# Nanobody variants against a peptidase M15A domain protein

The target was a Peptidase M15A C-terminal domain-containing protein, and the sequence used may represent just one domain of it.

Target sequence: MKTKDSSVETKFHPLLTSLLFSFDAMYRKWGGEITITSGSEHTTRHGKTSLHYATPACAVDTRIWDVIVSKGSLAGTIIHAQEQYEALLVMRDLFCKREGIPSSWIDVILEKDHIHTEYQPKREGS

The binder was a nanobody (VHH), with this starting sequence: QVQLVESGGGLVQVGGSLRLSCVVSGSYSPGNPLGWYRQAPGKRREMVADIVGRLLWVYAGSVKGRFTISRDNAKKTSYLQMNNVKPEDTGVYYCRLRRRQSYWGQGTQVTVSS

In silico complex, binder last:
Amino acid sequence: MKTKDSSVETKFHPLLTSLLFSFDAMYRKWGGEITITSGSEHTTRHGKTSLHYATPACAVDTRIWDVIVSKGSLAGTIIHAQEQYEALLVMRDLFCKREGIPSSWIDVILEKDHIHTEYQPKREGS
Amino acid sequence: QVQLVESGGGLVQVGGSLRLSCVVSGSYSPGNPLGWYRQAPGKRREMVADIVGRLLWVYAGSVKGRFTISRDNAKKTSYLQMNNVKPEDTGVYYCRLRRRQSYWGQGTQVTVSS
Repeated sequence: MKTKDSSVETKFHPLLTSLLFSFDAMYRKWGGEITITSGSEHTTRHGKTSLHYATPACAVDTRIWDVIVSKGSLAGTIIHAQEQYEALLVMRDLFCKREGIPSSWIDVILEKDHIHTEYQPKREGS
Repeated sequence: QVQLVESGGGLVQVGGSLRLSCVVSGSYSPGNPLGWYRQAPGKRREMVADIVGRLLWVYAGSVKGRFTISRDNAKKTSYLQMNNVKPEDTGVYYCRLRRRQSYWGQGTQVTVSS
């Protein structure tokens, strides 16, 4: 996995870092890698109570630009943002089962320019 | 303009087998994911089997080992082979085509009787 540039800081909660490696595994199957566009750095783009500003950070934004499959019988196939998002929802669910935590503790949200992922333990049933 | 038509539903005895089909009309690419979902009365629609990221087959835990998804790209058709069916498999089965947006069929009823 990589960052979009040197402005991105990656001081994440260990569980969020582990989840990012699970997400990156999907991108690597396509022949690419996940790109972090925002992490723990302070910017004006997030609200004051944003999980990007937790210590360590409990939110991350990742790139949704089209992915061109580079391997196998599907080489040349374009994976658009919606399909990337749906794949990461499945990777989140598999990760949560492996870690023994509810899927509701990890929100994966498709936004106009990125996928926002956040870790926030919640009460059961919420 | 894409249409999905499910077929092959009906009554099946516990422990029996049934094969569902989903035919795509309109534009279809072999790489496009076709999956199967189901809905019991009063419950939300749940995944049965799907391909994720064009590469990873995923099955619901309740059907793993009993159900098999397959496809025939020349016929633009997805199949769900249901073996060793149980009463909890009763519901309306939908196919889903995922592209830039999701397309759904109208569904086919499966009823498992003892």

The site lay mainly on two helical stretches of the target, one bearing A25, M26, K29 and W30 and the other running from E83 to L94. Target strand residues V69, T77, I78 and I79 and loop residue L74 completed it.

All structures and binding effects described here were predicted by computation, not measured. Residues are numbered sequentially along each chain, without an antibody numbering scheme, and all changes were made in the binder.

## V52L/L55K/R100F

With two changes in CDR2 and one in CDR3, predicted binding was weaker than for the starting design. Neither design could be placed reliably on the target, so contacts could not explain the difference. The variant was dropped.

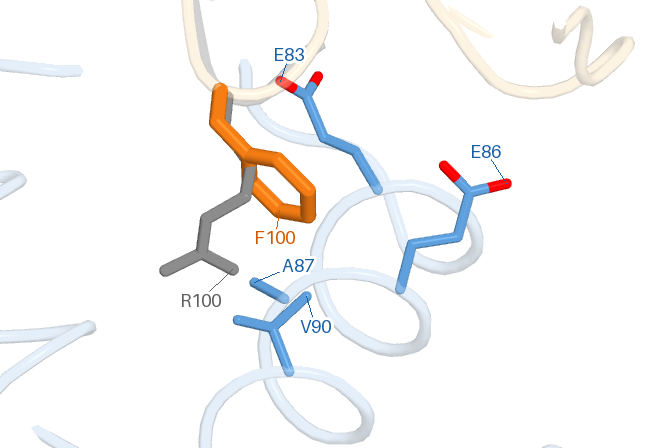
R100F near target E83, E86, A87 and V90, with the old binder overlaid on the new pose, the old side chain gray, the new one orange and target residues blue. Each close-up shows one of several predicted models, with close polar atoms joined by dashes; the discussion ignores those that don't recur across predictions.

## G53Y

Tyrosine in place of this CDR2 glycine was expected to reduce affinity. The binding mode was uncertain before and after, leaving no structural explanation, and the starting design was kept.

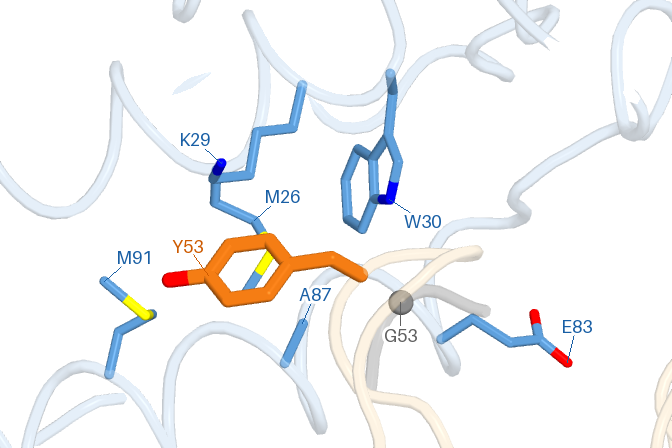
G53Y with target M26, K29, W30, E83, A87 and M91.

## P33A

This CDR1 change made predicted binding much stronger, and the variant became the best design so far. The nanobody now had a well-defined placement, although its A33 only grazed target V90. So small a contact hardly explained the gain. Proline restricts the backbone and lacks an amide hydrogen, so its removal may have let CDR1 adopt a shape better suited to the site.

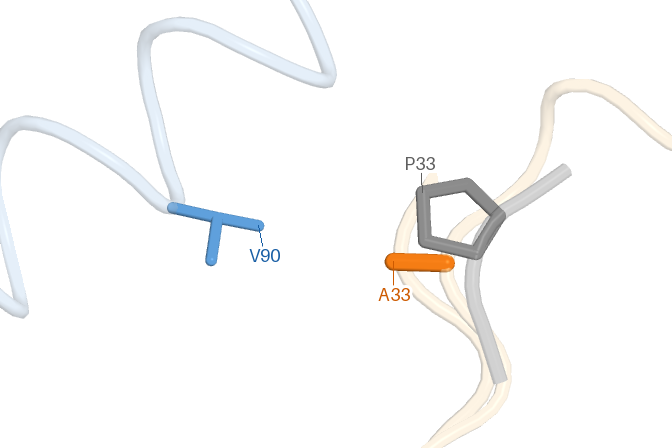
P33A beside target V90, with the old binder overlaid on the new pose.

## V52A

Shortening this CDR2 side chain was expected to reduce affinity sharply. Binder V52 had nestled against target M26, A87, V90 and M91, a nonpolar patch spanning both helices. With alanine, the placement became unreliable, perhaps because a lone methyl group left the patch underfilled. Valine stayed.

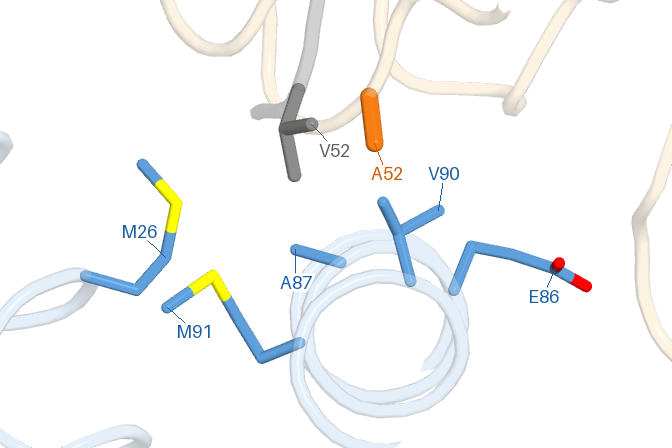
V52A with target M26, E86, A87, V90 and M91.

## L56M

Predicted binding was stronger with methionine at this CDR2 position. Leucine had touched target M26 and M91; methionine kept both and also reached target A25 and K29, although binder V52 lost its contact with target M91. The longer, flexible side chain probably followed the helical surface more closely. L56M joined P33A in the best design so far.

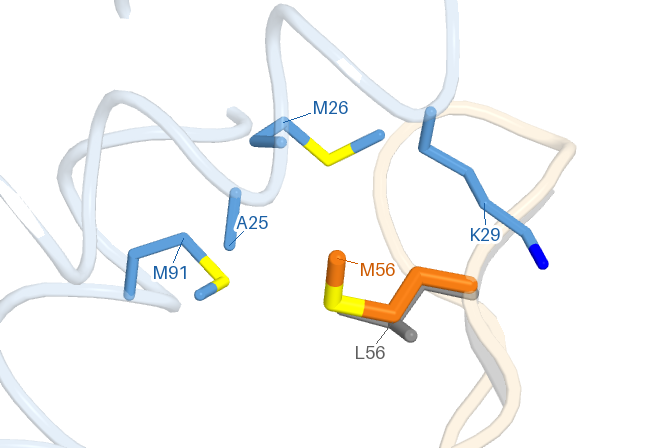
L56M with target A25, M26, K29 and M91.

## G31L/R96K/R98Y

Together, these changes were expected to enhance affinity, and all three were carried forward. In CDR3, R96 had only brushed target D93, whereas K96 formed a salt bridge with it. Binder R98 had made a salt bridge to target D93, a hydrogen bond to the backbone of target L89 and a contact with target V90. Tyrosine lost the polar bonds but lay against all three residues.

In CDR1, G31 had grazed target E83, and L31 made no lasting contact. Binder N32 moved its hydrogen bond from target E86 to E83, binder A33 settled against target E86, and binder M56 left target A25. Lysine may have taken over the charge pairing while tyrosine covered the helix, but this variant alone could not divide the credit.

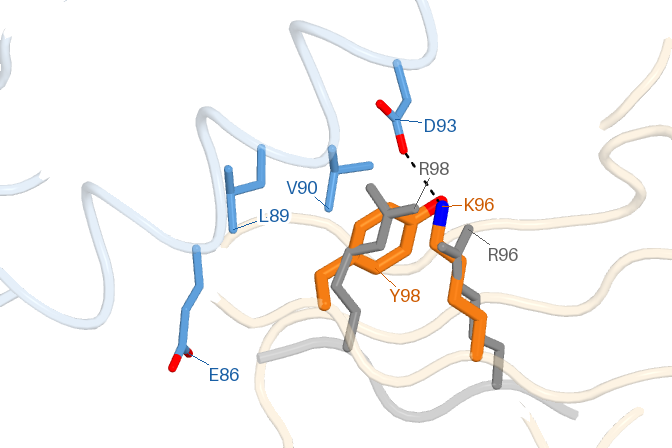
R98Y and R96K with target E86, L89, V90 and D93.

## R99I

Isoleucine at this CDR3 position gave much weaker predicted binding. Arginine had rested against target E86 and formed a salt bridge with it, while isoleucine found no stable partner. Binder A33, D50 and V52 also lost contacts, though binder L55 and Y98 each gained one. The missing charge pair was a likely cause, and R99 was retained.

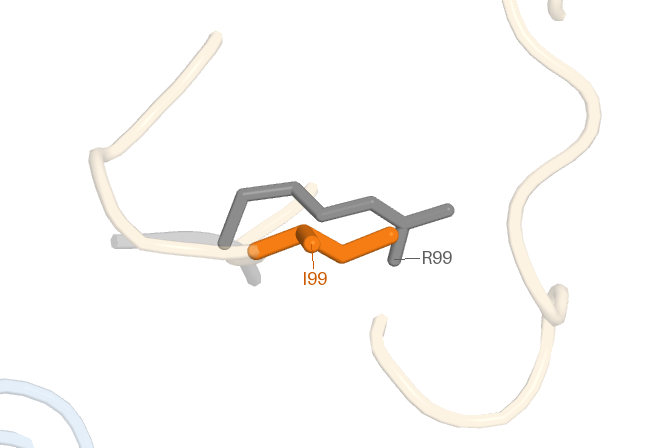
R99I, with the old binder overlaid on the new pose and no target residue near enough to draw.

## P30S

This CDR1 change was expected to reduce affinity and was not kept. Proline had made no persistent target contact, whereas serine hydrogen-bonded to target E86. However, the nanobody shifted: its N32 traded target E83 for E86, and its V52 left target M26. The new bond apparently did not repay that rearrangement.

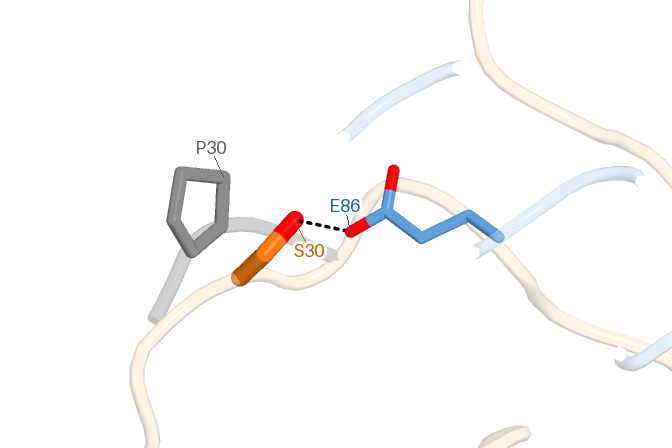
P30S beside target E86, with the old binder overlaid on the new pose.

## P30E/A33G/R54P

Predicted binding was far weaker for this combination, which had no dependable placement and was discarded. Binder P30 had lacked a steady partner, but A33 had touched target E86, and binder R54 had lain against target L74 while forming a salt bridge with target E83. Losing that bridge, adding a negative charge near an acidic surface or altering the loop backbones could each have contributed.

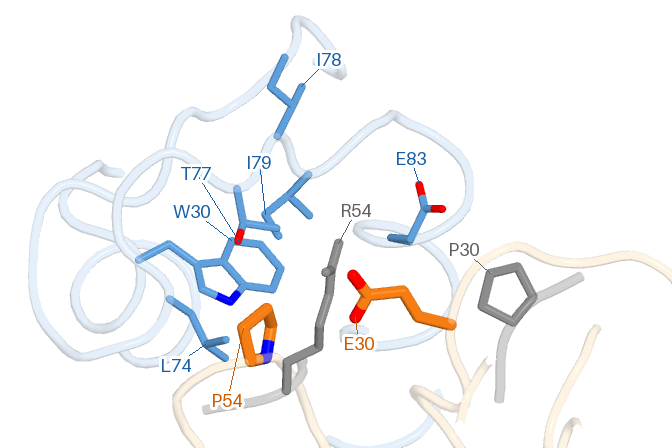
R54P and P30E with target W30, L74, T77, I78, I79 and E83.

## D50P/Y98H/R99S

These changes were expected to reduce affinity greatly. Binder P50 touched target V90 as aspartate had, and binder H98 kept the tyrosine's contacts while adding a hydrogen bond to target D93. Binder S99 gave up the salt bridge to target E86 for a backbone hydrogen bond to target R92. The pose moved, bringing binder framework residues R45 and M47 onto the target and separating binder N32 from target E83. The lost bridge was one plausible cause among several, and none of the changes was kept.

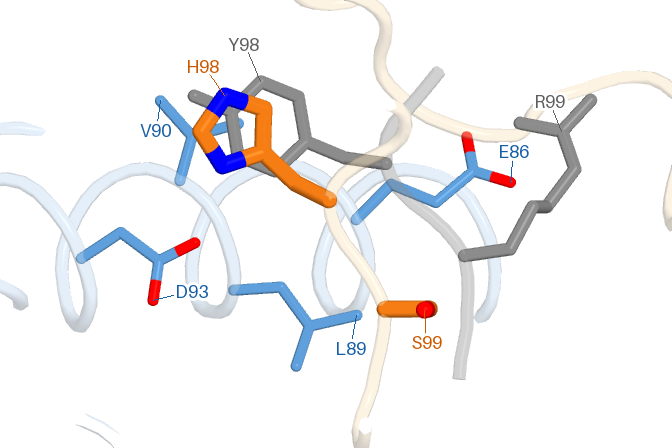
Y98H and R99S with target E86, L89, V90 and D93.

## R100G

Removing this CDR3 side chain left predicted binding much weaker. Arginine had leaned on target Y85, while glycine only skimmed target Q82 and E86. Binder N32 and A33 also lost their contacts with target E83 and E86, respectively. The arginine, which was retained, may have both covered the aromatic ring and steadied the neighbouring loops.

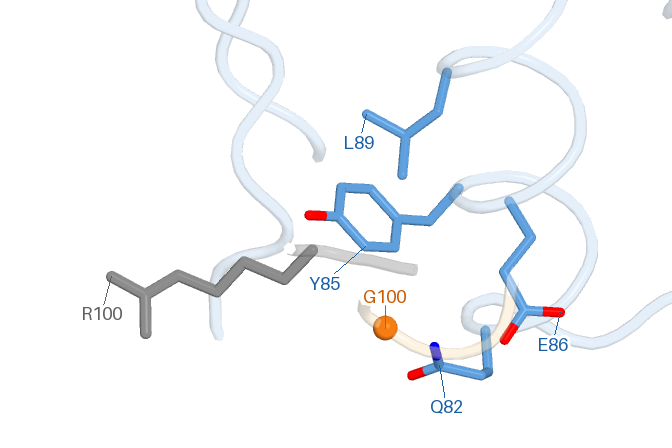
R100G with target Q82, Y85, E86 and L89.

## Y98R

Restoring the original arginine was expected to reduce affinity steeply. Tyrosine had covered target L89, V90 and D93, and without it the complex could not be modelled with confidence. This single change showed that binder Y98 mattered in the best design so far, where it stayed. Arginine had allowed a defined pose alongside binder G31 and R96, so its cost seemed to depend on the surrounding sequence.

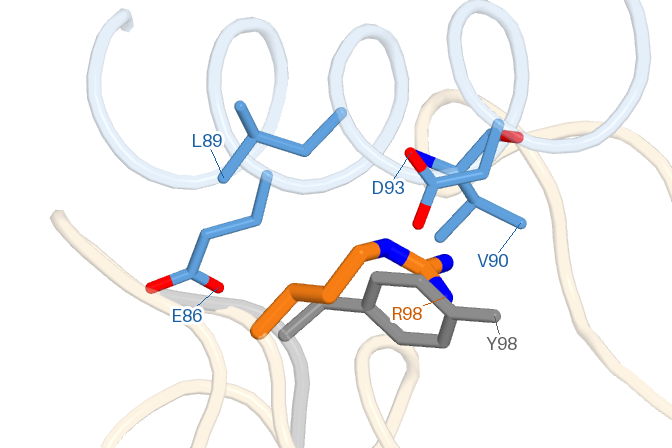
Y98R with target E86, L89, V90 and D93, the variant overlaid on the earlier design's pose.

## D50V

With valine at this CDR2 position, predicted binding was much weaker, so aspartate remained. Both residues touched target V90, and that contact did not explain the result. Elsewhere, binder N32 switched from target E83 to E86 as other CDR1 contacts rearranged, suggesting that aspartate may have helped position that loop.

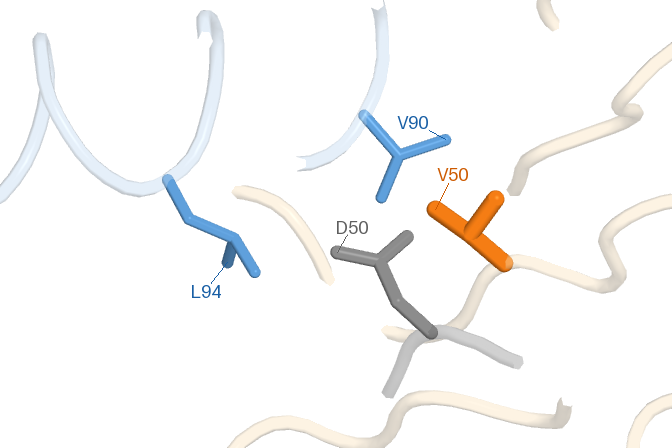
D50V with target V90 and L94.

## R99F

Phenylalanine here was expected to reduce affinity substantially and was not adopted. It made only glancing contacts with target Q82, Y85, E86 and L89 in place of the salt bridge to target E86, and binder Y98 lost touch with target D93. Together with R99I, this suggested that nonpolar bulk could not replace the positive charge.

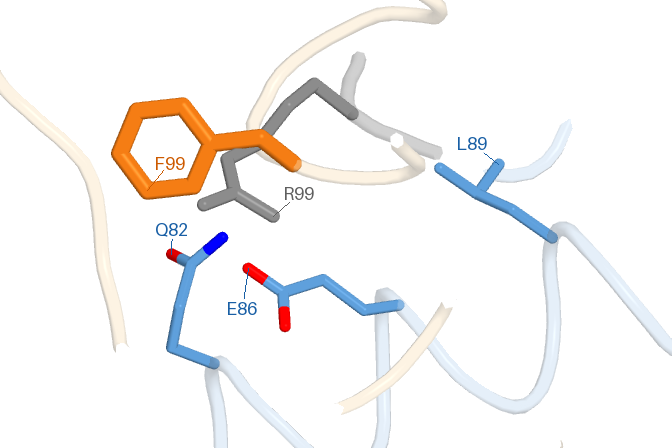
R99F with target Q82, E86 and L89.

## R54N

Predicted binding became far weaker with this CDR2 change. The shorter, neutral asparagine lost the salt bridge to target E83 and scarcely reached target L74. Binder N32 also let go of target E83. New contacts from binder L31 to target T77, I79 and E83 apparently could not make up for arginine's reach and charge, so R54 stayed.

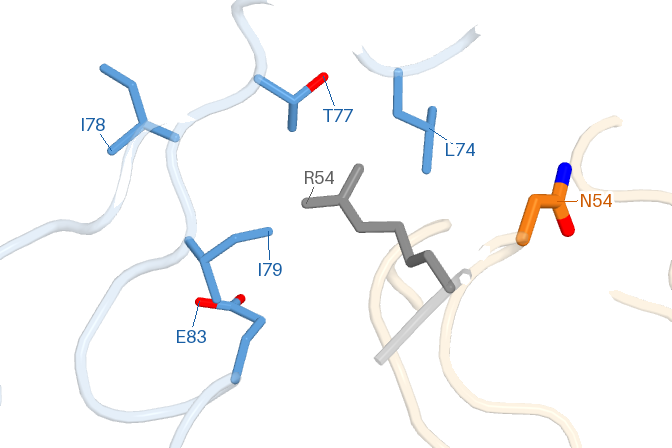
R54N with target L74, T77, I78, I79 and E83.

## L55K

Made on its own, this CDR2 change was expected to reduce affinity markedly. Leucine had sat against target K29, W30 and L74, while the lysine variant had no reliable placement and was set aside. A positive charge probably suited neither the nonpolar neighbours nor the nearby target lysine.

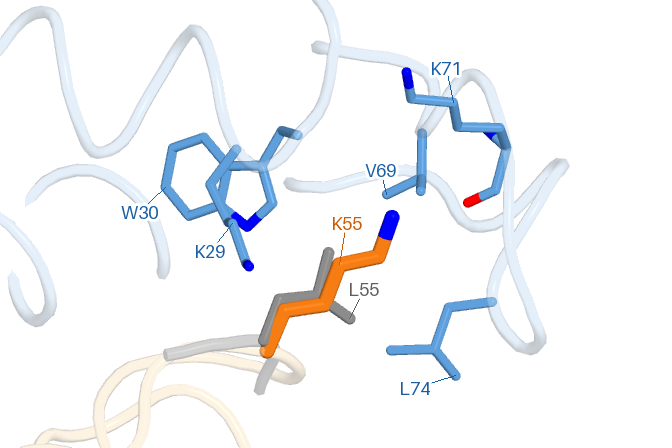
L55K with target K29, W30, V69, K71 and L74, the variant overlaid on the earlier design's pose.

## V52Y/L55W/R100F

Three aromatic replacements gave much weaker predicted binding and were not kept. Binder V52 had occupied the patch between the helices, with binder L55 by target W30 and binder R100 on target Y85. Afterwards the binding mode was uncertain. Crowding in CDR2 was plausible, but the three effects could not be separated.

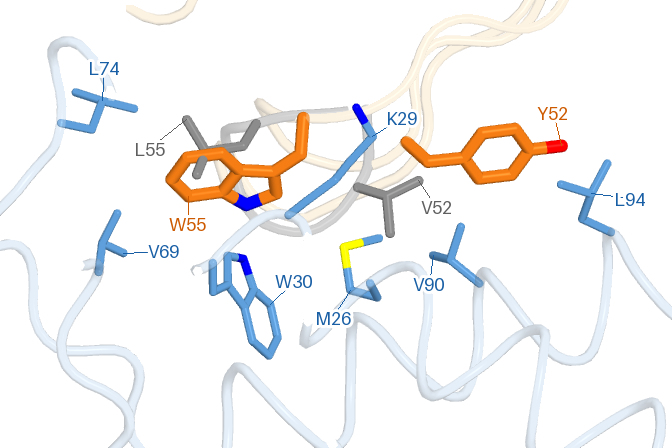
L55W and V52Y with target M26, K29, W30, V69, L74, V90 and L94.

## G53E/V58F/R100L

This set was expected to reduce affinity by a wide margin. Binder G53 had made a backbone hydrogen bond to target W30, binder V58 had touched target L94, and binder R100 had met target Y85. The variant could not be positioned confidently and was dropped. Added bulk in CDR2 or loss of the arginine might have been responsible.

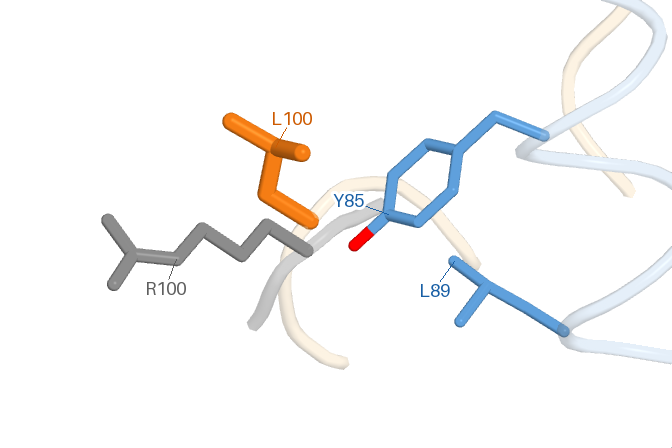
R100L with target Y85 and L89, the variant overlaid on the earlier design's pose.

## V52P

Predicted binding was far weaker with proline here, and valine again stayed. Its contacts with target M26, A87, V90 and M91 gave way to an uncertain placement. Although nonpolar, proline may have distorted the CDR2 backbone and failed to fill the patch as branched valine did.

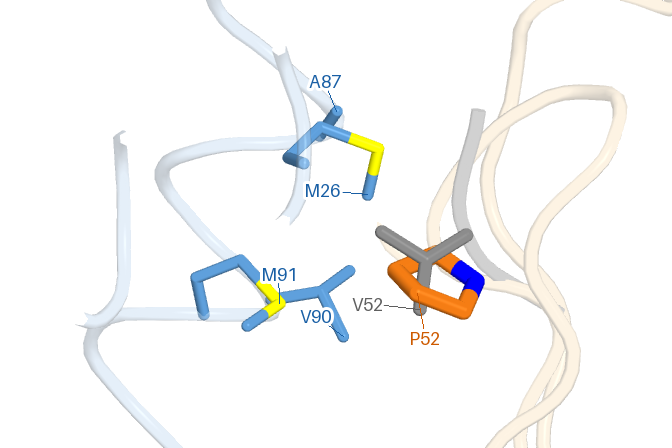
V52P with target M26, A87, V90 and M91.

## P33A/L56M/G31L/R96K/R98Y and what the target wants

The best design overall carried these five changes, and its predicted binding was much stronger than that of the starting design, with a confidently modelled interface.

Final sequence: QVQLVESGGGLVQVGGSLRLSCVVSGSYSPLNALGWYRQAPGKRREMVADIVGRLMWVYAGSVKGRFTISRDNAKKTSYLQMNNVKPEDTGVYYCKLYRRQSYWGQGTQVTVSS

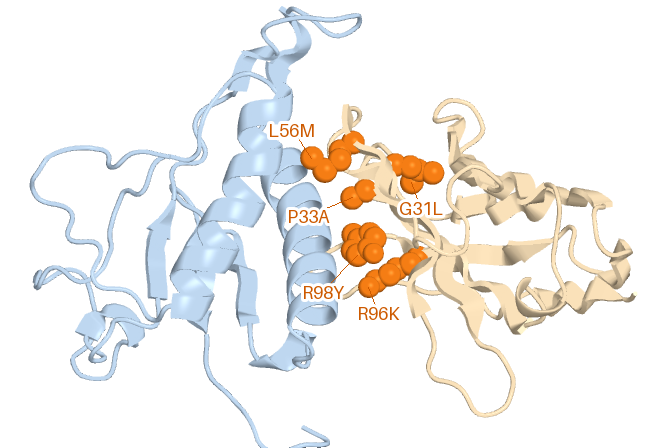
The final complex, with the target pale blue, the binder pale orange and side chains that differ from the start as orange spheres.

The predictions favored a closely fitted nonpolar core in CDR2. Binder V52 filled the patch formed by target M26, A87, V90 and M91. Around it, binder L55 met target K29, W30 and L74, the flexible binder M56 spanned target M26, K29 and M91, and binder V58 covered target L94. Binder G53 added a backbone hydrogen bond to target W30.

Beside that core, they favored positive side chains facing the acidic residues of the longer helical stretch: binder R54, R99 and K96 paired with target E83, E86 and D93, respectively, although K96 was never tested alone. They also preferred tyrosine at binder position 98 over target L89 and V90, arginine at 100 against target Y85, aspartate over valine at 50, and alanine over proline at 33.

The changes to avoid, on these predictions, were alanine or proline at binder position 52, lysine at 55, and removal of the arginines at 54, 99 or 100. Several variants with weaker predicted binding also lost the hydrogen bond from binder N32 to target E83 while gaining contacts elsewhere, so a new contact was best weighed against those it displaced.